# A nanobody on the surface of a MazZ domain

Let's begin with the surface our binder covers. The target is a dATP/dGTP diphosphohydrolase MazZ domain-containing protein from Gammaproteobacteria. The site takes in a polar patch beside a tryptophan, a largely hydrophobic helical face, and a loop rich in charges and prolines.

Here is the target: MMREDTYPGLEADDFGGMTPIGNTIRDAWAFGLLPEGETCGGWTLRALQRVHEQVVAVWEDCEYDTARLPAEWRAAHERIHMAAIARALELGWKPEERELPPVPKPGGRD

And here is the starting nanobody: EVQLVESGGGLVQAGGSLRLSCAASGFTDEILVEYWYRQAPGKEREWVAAINMKDGTRYADSVKGRFTISRDNSKNTVYLQMNSLKPEDTAVYYCNVFALRGGSDPEDYWGQGTQVTVSS

Co-folded model of the target and the binder:
Amino acid sequence: MMREDTYPGLEADDFGGMTPIGNTIRDAWAFGLLPEGETCGGWTLRALQRVHEQVVAVWEDCEYDTARLPAEWRAAHERIHMAAIARALELGWKPEERELPPVPKPGGRD
Amino acid sequence: EVQLVESGGGLVQAGGSLRLSCAASGFTDEILVEYWYRQAPGKEREWVAAINMKDGTRYADSVKGRFTISRDNSKNTVYLQMNSLKPEDTAVYYCNVFALRGGSDPEDYWGQGTQVTVSS
Repeated sequence: MMREDTYPGLEADDFGGMTPIGNTIRDAWAFGLLPEGETCGGWTLRALQRVHEQVVAVWEDCEYDTARLPAEWRAAHERIHMAAIARALELGWKPEERELPPVPKPGGRD
Repeated sequence: EVQLVESGGGLVQAGGSLRLSCAASGFTDEILVEYWYRQAPGKEREWVAAINMKDGTRYADSVKGRFTISRDNSKNTVYLQMNSLKPEDTAVYYCNVFALRGGSDPEDYWGQGTQVTVSS
């Protein structure tokens, strides 16, 4: 049996949504899957999982390369994420204090 | 494709200085943080310094006051000025970038490293 936990909304999330759920919501704005500005407050985690699946489908279609997005979505993605990052920094977000990154895999990234 | 290339390493006597550079290429996306890490022989890679997109900086306690991270956006290059070097600073130094490239979550990108050797 599944519990109906809910998301408190982007504004109540860490630094305005600098979290995996917040990142998903902003991608959903950029891809037209949610209206821009929808904070998803009170949404069930199950409903957000469905949005996440739609966002993942977009990333799979472009082979996880922002440059392969349609031009309109690429422009929205840049604008939306830049604004979110700038606001998070003003709220005191310190991404440089995150946990140590994982040990690099052999062969590195292409 | 993102590539990070470190340079400026070498052999230096204790008390000396070196300036490391990390040149980035292929970046088209939002960089959140740029870092320097180092790995001494037989030890795990450890964080040294970080600079965020608004030039906020942070340092490991072992290098505070001796090392300075900075960035030149016109050259797409991050620097590590290392002063008052000690034999304990001997390591391979790595540039690391935490950025949104594709997908919803940022990822880490690593350079190949540059050797710094501080003789006593």

The structures and binding effects we discuss are all model predictions, and experiments might say otherwise. Numbering runs sequentially along each chain, without an antibody scheme. Every change is in the binder, and each mutant is built on and compared with the best design so far, the working design.

## The charged loop and the polar patch

With Tyr35→Met/Arg58→Asp/Ser104→Asn, the binder is expected to bind far less tightly. Originally, Tyr35 hydrogen-bonds to the target's Arg98, Arg58 forms a salt bridge with its Glu97, and Ser104 hydrogen-bonds to its Asn23, Asp27 and Trp59. The mutant cannot be placed reliably. Aspartate facing an acidic stretch may contribute, but we cannot separate the changes.

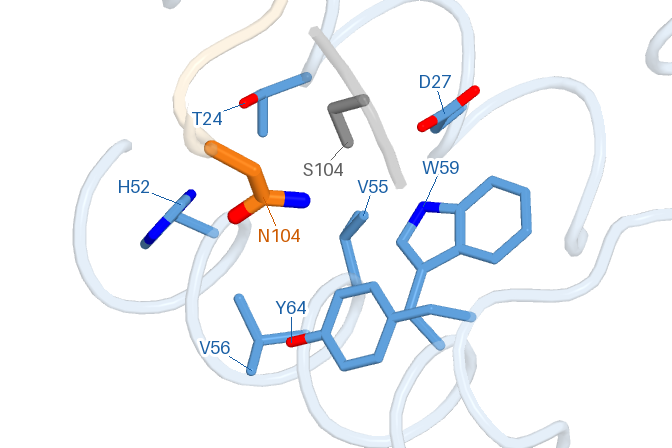
Ser104→Asn near target Asp27 and Trp59, laid onto the earlier pose, with the old side chain gray, the new one orange and target residues blue. Here and below, any dashes link polar atoms that lie close in one sampled model; the text goes by what most predictions agree on, which may be fewer bonds.

The Val33→Tyr/Asp105→Met mutant is predicted to form a far weaker complex. Val33 in CDR1 rests against the target's Pro95 and Glu96, while Asp105 in CDR3 hydrogen-bonds to its Asn23. No dependable arrangement emerges; tyrosine may be too bulky, and methionine is a poor hydrogen-bond partner.

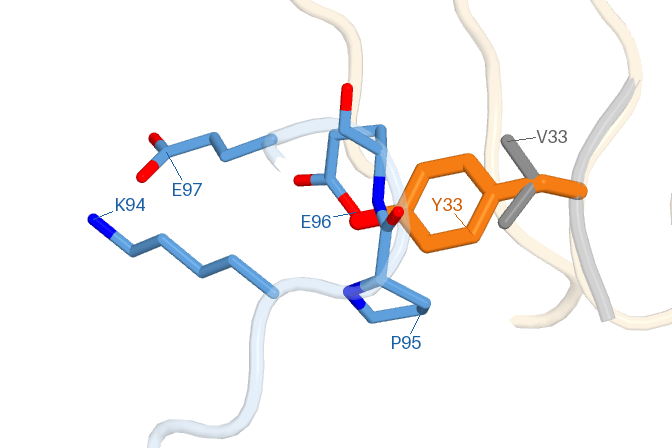
Val33→Tyr near target Pro95 and Glu96, laid onto the earlier pose.

Following Glu30→His/Arg101→Thr/Gly103→Ser, predicted affinity drops sharply. The binder's Glu30 lies against target Met82, Arg101 pairs with target Asp65 and bonds through its backbone to Thr66, and Gly103 just brushes the polar patch. The mutant's position is uncertain, leaving the cause open.

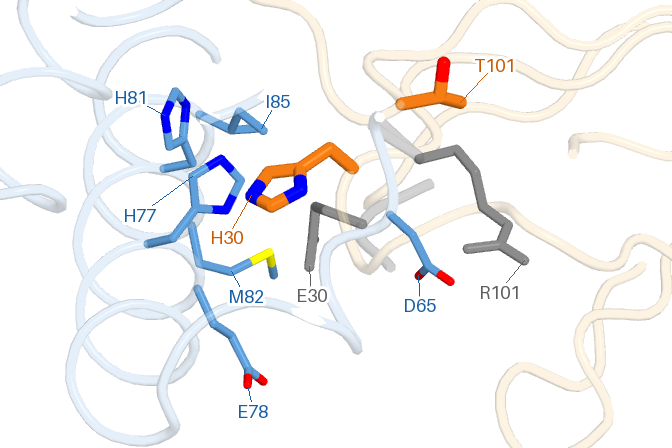
Glu30→His and Arg101→Thr with target Asp65, His81 and Met82.

With Val33→Lys/Arg101→Lys/Ser104→Leu, we expect much weaker binding, and the model settles on no pose. Lysine keeps the charge that faces target Asp65, but at position 33 it puts a long, charged chain by target Pro95. Leucine lacks the hydroxyl that Ser104 offers the polar patch, another plausible cost.

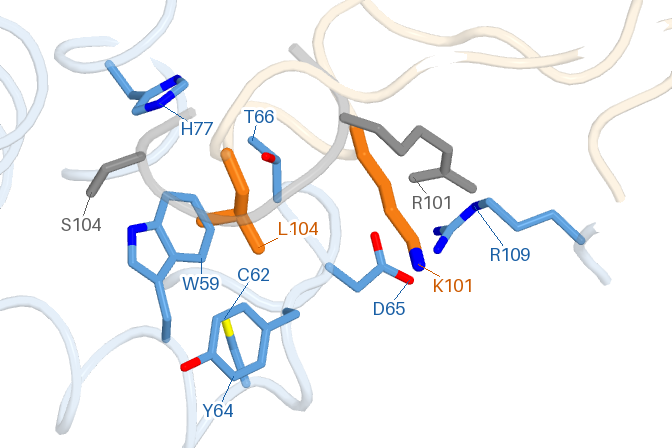
Ser104→Leu and Arg101→Lys near target Trp59, Asp65 and Thr66, laid onto the earlier pose.

## CDR2 and CDR3 across the site

The Asn52→Asp/Leu100→Phe complex is predicted to be about as tight as the working design's. Asn52 hydrogen-bonds to target Glu96, whereas aspartate sets a like charge beside it. At binder position 100, packing shifts from target His81 to Ile85. The effects may cancel, or both may be small. We keep the starting sequence.

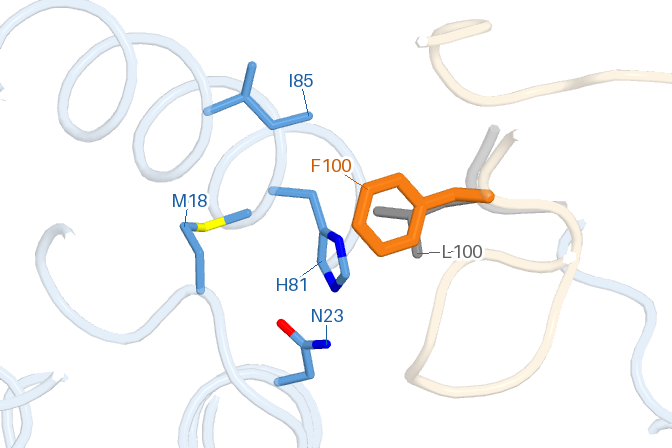
Leu100→Phe with target His81 and Ile85.

After Gly103→Ser alone, computed affinity falls steeply. This CDR3 glycine only grazes the target's Asp27, Trp59 and Tyr64, yet serine leaves the binder without a reliable placement. The loop probably needs glycine's backbone freedom or its small size. This change could also suffice to explain the earlier mutant that contained it.

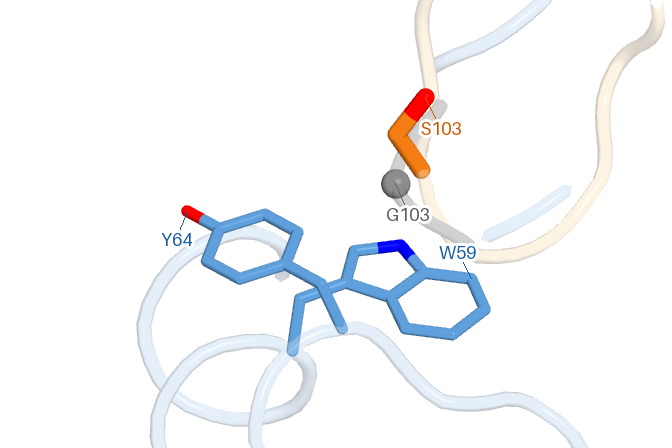
Gly103→Ser beside target Trp59 and Tyr64.

With Asp29→Glu/Lys54→Arg/Gly103→Arg, the binder is expected to hold far less tightly. Asp29 sits at the fringe by target Thr66, and Lys54 contacts target Leu89 and Glu90. Both keep their charge, so with no trustworthy pose to inspect, we suspect the loss of Gly103.

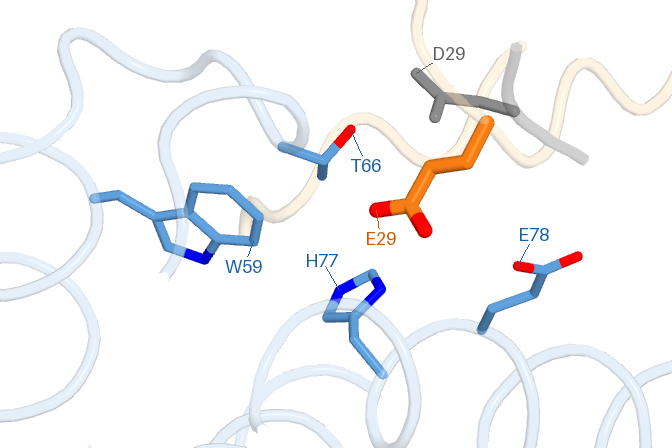
Asp29→Glu near target Thr66 and His77.

The Arg58→Tyr/Glu107→Tyr complex comes out much weaker in the prediction, with its geometry unresolved. The binder's Glu107 has no lasting target contact, while Arg58 lies along target Glu96 and Glu97. Tyrosine cannot supply that positive charge, which is a possible explanation.

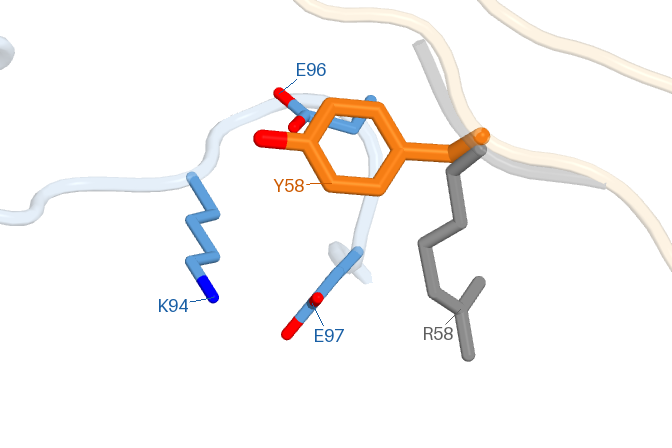
Arg58→Tyr near target Glu96 and Glu97, laid onto the earlier pose.

Following Gly102→Val, predicted affinity decreases greatly. This glycine skims the target's Trp59, Tyr64, Asp65 and Thr66, and with valine the model finds no convincing fit. A branched side chain likely crowds the site or restricts the turn. So even a light contact can be hard to replace.

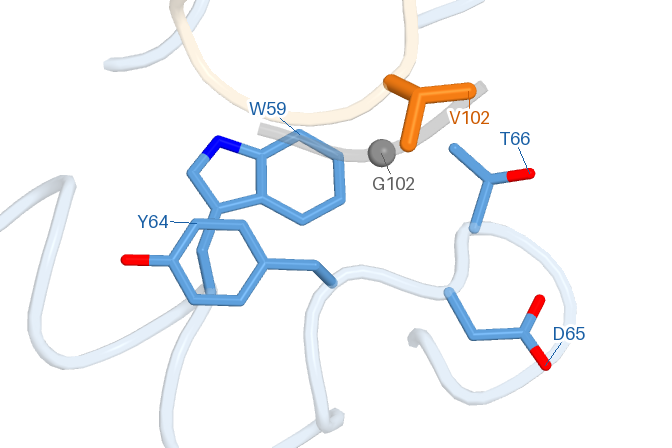
Gly102→Val among target Trp59, Tyr64, Asp65 and Thr66.

With Ser104→Pro/Asp108→Gly, expected binding is far weaker and the pose is indeterminate. Proline has neither a hydroxyl nor a backbone NH to offer the polar patch. Glycine, meanwhile, removes the salt bridge from binder Asp108 to target Arg98. Either loss could matter.

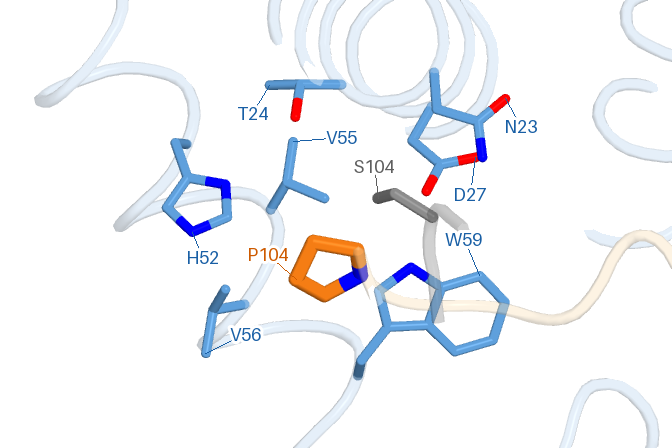
Ser104→Pro near target Asn23, Asp27 and Trp59.

The Arg58→Ser/Ser104→Arg complex is modelled as far weaker, again without a clear binding mode. Serine gives up the charge facing target Glu97. Arginine at 104 could in principle pair with target Asp27, but may be too large for the space that serine occupies.

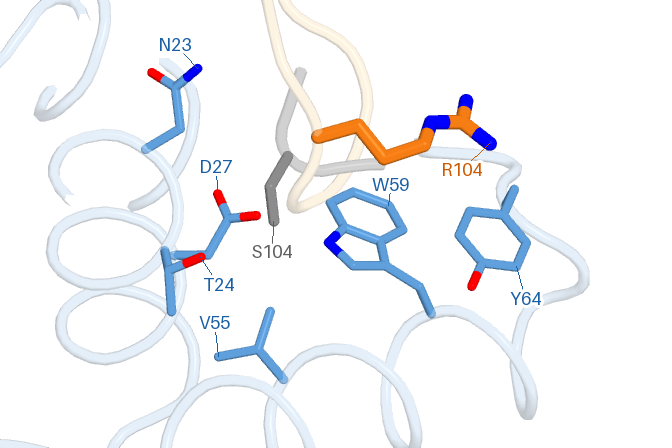
Ser104→Arg near target Asp27, Trp59 and Tyr64.

## The helical face and the adjoining loop

Following Lys54→Arg/Phe98→Trp, predicted affinity increases. The binder's Phe98 lies against target Arg98; tryptophan keeps that contact and reaches target Trp93 too. Arg54 still rests on target Leu89, though lysine's salt bridge to Glu90 disappears. Elsewhere, framework Trp47 meets target Leu100, and binder Arg58 loses its salt bridge. The larger ring is a plausible source of the gain, although it is not tested alone. Both changes enter the working design.

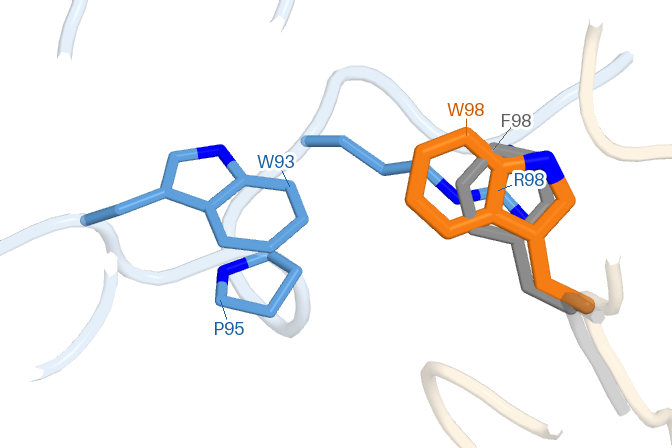
Phe98→Trp with target Trp93, Pro95 and Arg98.

With Asn52→His/Arg54→Phe/Asp108→Ser, we expect the binder to bind much less tightly. The changes disturb Asn52's hydrogen bond to target Glu96, Arg54's contact with target Leu89, and Asp108's pairing with target Arg98. No credible pose results, so we cannot say which matters most.

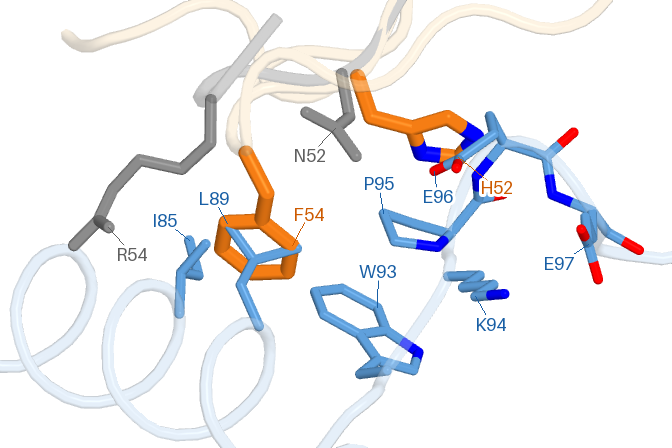
Arg54→Phe and Asn52→His near target Leu89 and Glu96, laid onto the earlier pose.

The Asn52→Lys/Trp98→Leu/Gly103→Arg complex is predicted to be far weaker, and its arrangement is uncertain. Lysine might complement target Glu96, but is much longer than the asparagine that bonds there. Leucine removes the ring against target Trp93 and Arg98, and the sensitive Gly103 is replaced as well.

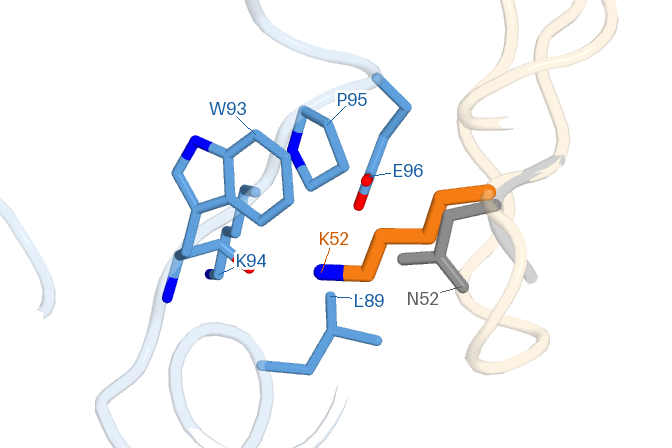
Asn52→Lys near target Pro95 and Glu96, laid onto the earlier pose.

After Glu30→Ile, computed affinity rises. In the working design, this CDR1 glutamate makes only glancing contact with target Met82 and Ile85. Isoleucine settles against the target's His81 and Met82, suggesting that this greasy face prefers hydrocarbon to a carboxylate. Binder Leu32 also gains contact with target Trp93, and framework Tyr37 with target Pro101. We carry Ile30 forward.

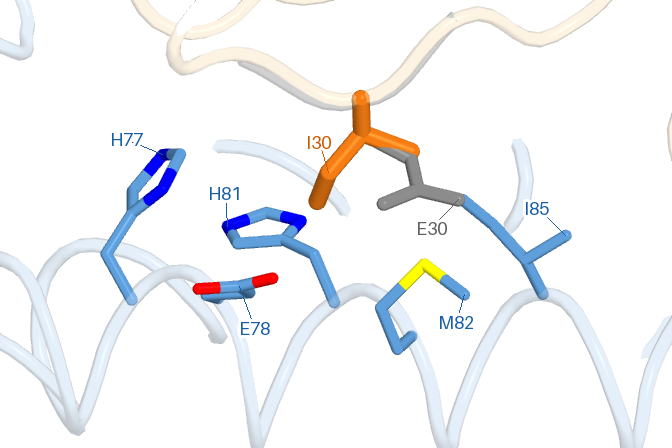
Glu30→Ile against target His81, Met82 and Ile85.

With Tyr35→Gly/Met53→Leu/Arg101→Glu, the binder is expected to bind more tightly. Gly35 gives up tyrosine's contacts with target Arg98, Leu53 keeps target Ile85 but leaves Met82, and Glu101 loses the salt bridge to target Asp65, only brushing Thr66. These local losses do not explain the gain.

The interface may instead be resettling: binder Asn96 now hydrogen-bonds to target Arg98, Asp29 bonds to target His77, and Ile30 reaches target Ile85, while Leu32 slips off target Trp93. All three changes join the working design.

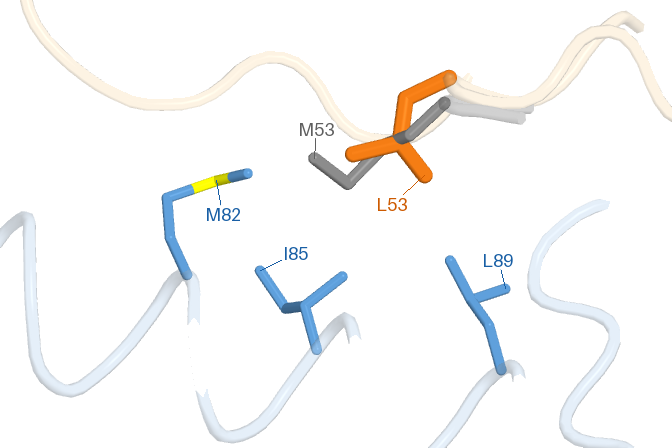
Met53→Leu near target Met82, Ile85 and Leu89.

The Asp29→Ile/Gly56→Phe/Asp105→Leu complex is predicted to be much weaker than the working design's. Ile29 touches target Thr66 but loses aspartate's hydrogen bonds to Thr66 and His77. Leu105 trades a hydrogen bond to target Asn23 for contact with Pro20, and Phe56, like glycine, hardly meets target Glu96. Binder Glu101 also ends up near the like charge of target Asp65. The new packing apparently cannot repay the lost polar contacts, and we keep the working design.

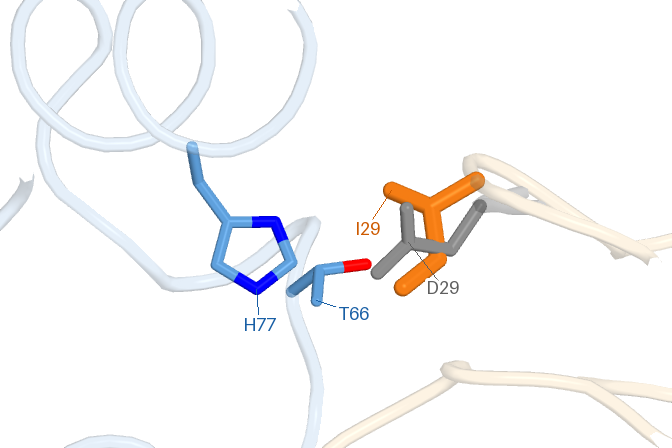
Asp29→Ile beside target Thr66 and His77.

## What this target wants

The best design carries Glu30→Ile/Tyr35→Gly/Met53→Leu/Lys54→Arg/Phe98→Trp/Arg101→Glu. It is predicted to bind far better than the start, with a confidently modelled interface.

Its sequence is: EVQLVESGGGLVQAGGSLRLSCAASGFTDIILVEGWYRQAPGKEREWVAAINLRDGTRYADSVKGRFTISRDNSKNTVYLQMNSLKPEDTAVYYCNVWALEGGSDPEDYWGQGTQVTVSS

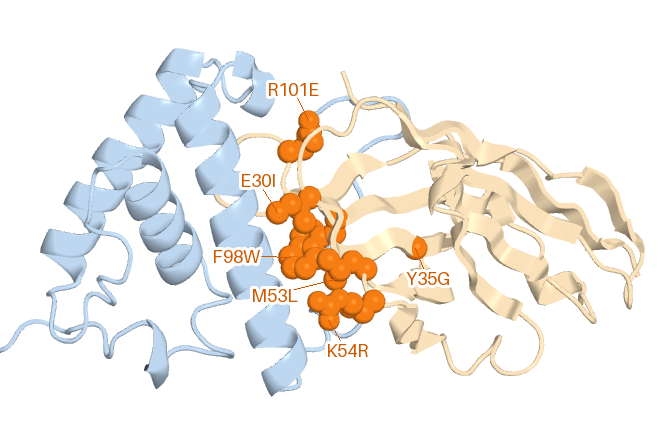
The final complex, with the target pale blue, the binder pale orange and side chains that differ from the start as orange spheres.

On the target's helical face, from His77 to Leu89, the predictions favor hydrophobic packing from binder Ile30, Leu32, Leu53 and Leu100, with Arg54 lying over Leu89. Along the target's loop, they favor a large aromatic at binder position 98 against Trp93 and Arg98, and compact Val33 by Pro95. Framework Tyr37, Arg45, Trp47 and Trp110 cover the target's stretch from Leu100 to Pro104.

Around that packing, the favored design keeps polar partners. Binder Asn52 and Arg58 meet target Glu96 and Glu97, and binder Asn96 and Asp108 meet target Arg98. Binder Asp29 bonds to target Thr66 and His77, while the small Ser104 and acidic Asp105 serve the patch of target Asn23, Asp27 and Trp59. Support for these comes from contacts and combined changes only, and the salt bridges to target Asp65 and Glu90 appear dispensable.

Above all, the predictions favor glycine at binder positions 102 and 103. Avoid adding side chains there, and be wary of replacing Ser104 or trading the surrounding hydrogen bonds for hydrophobic bulk.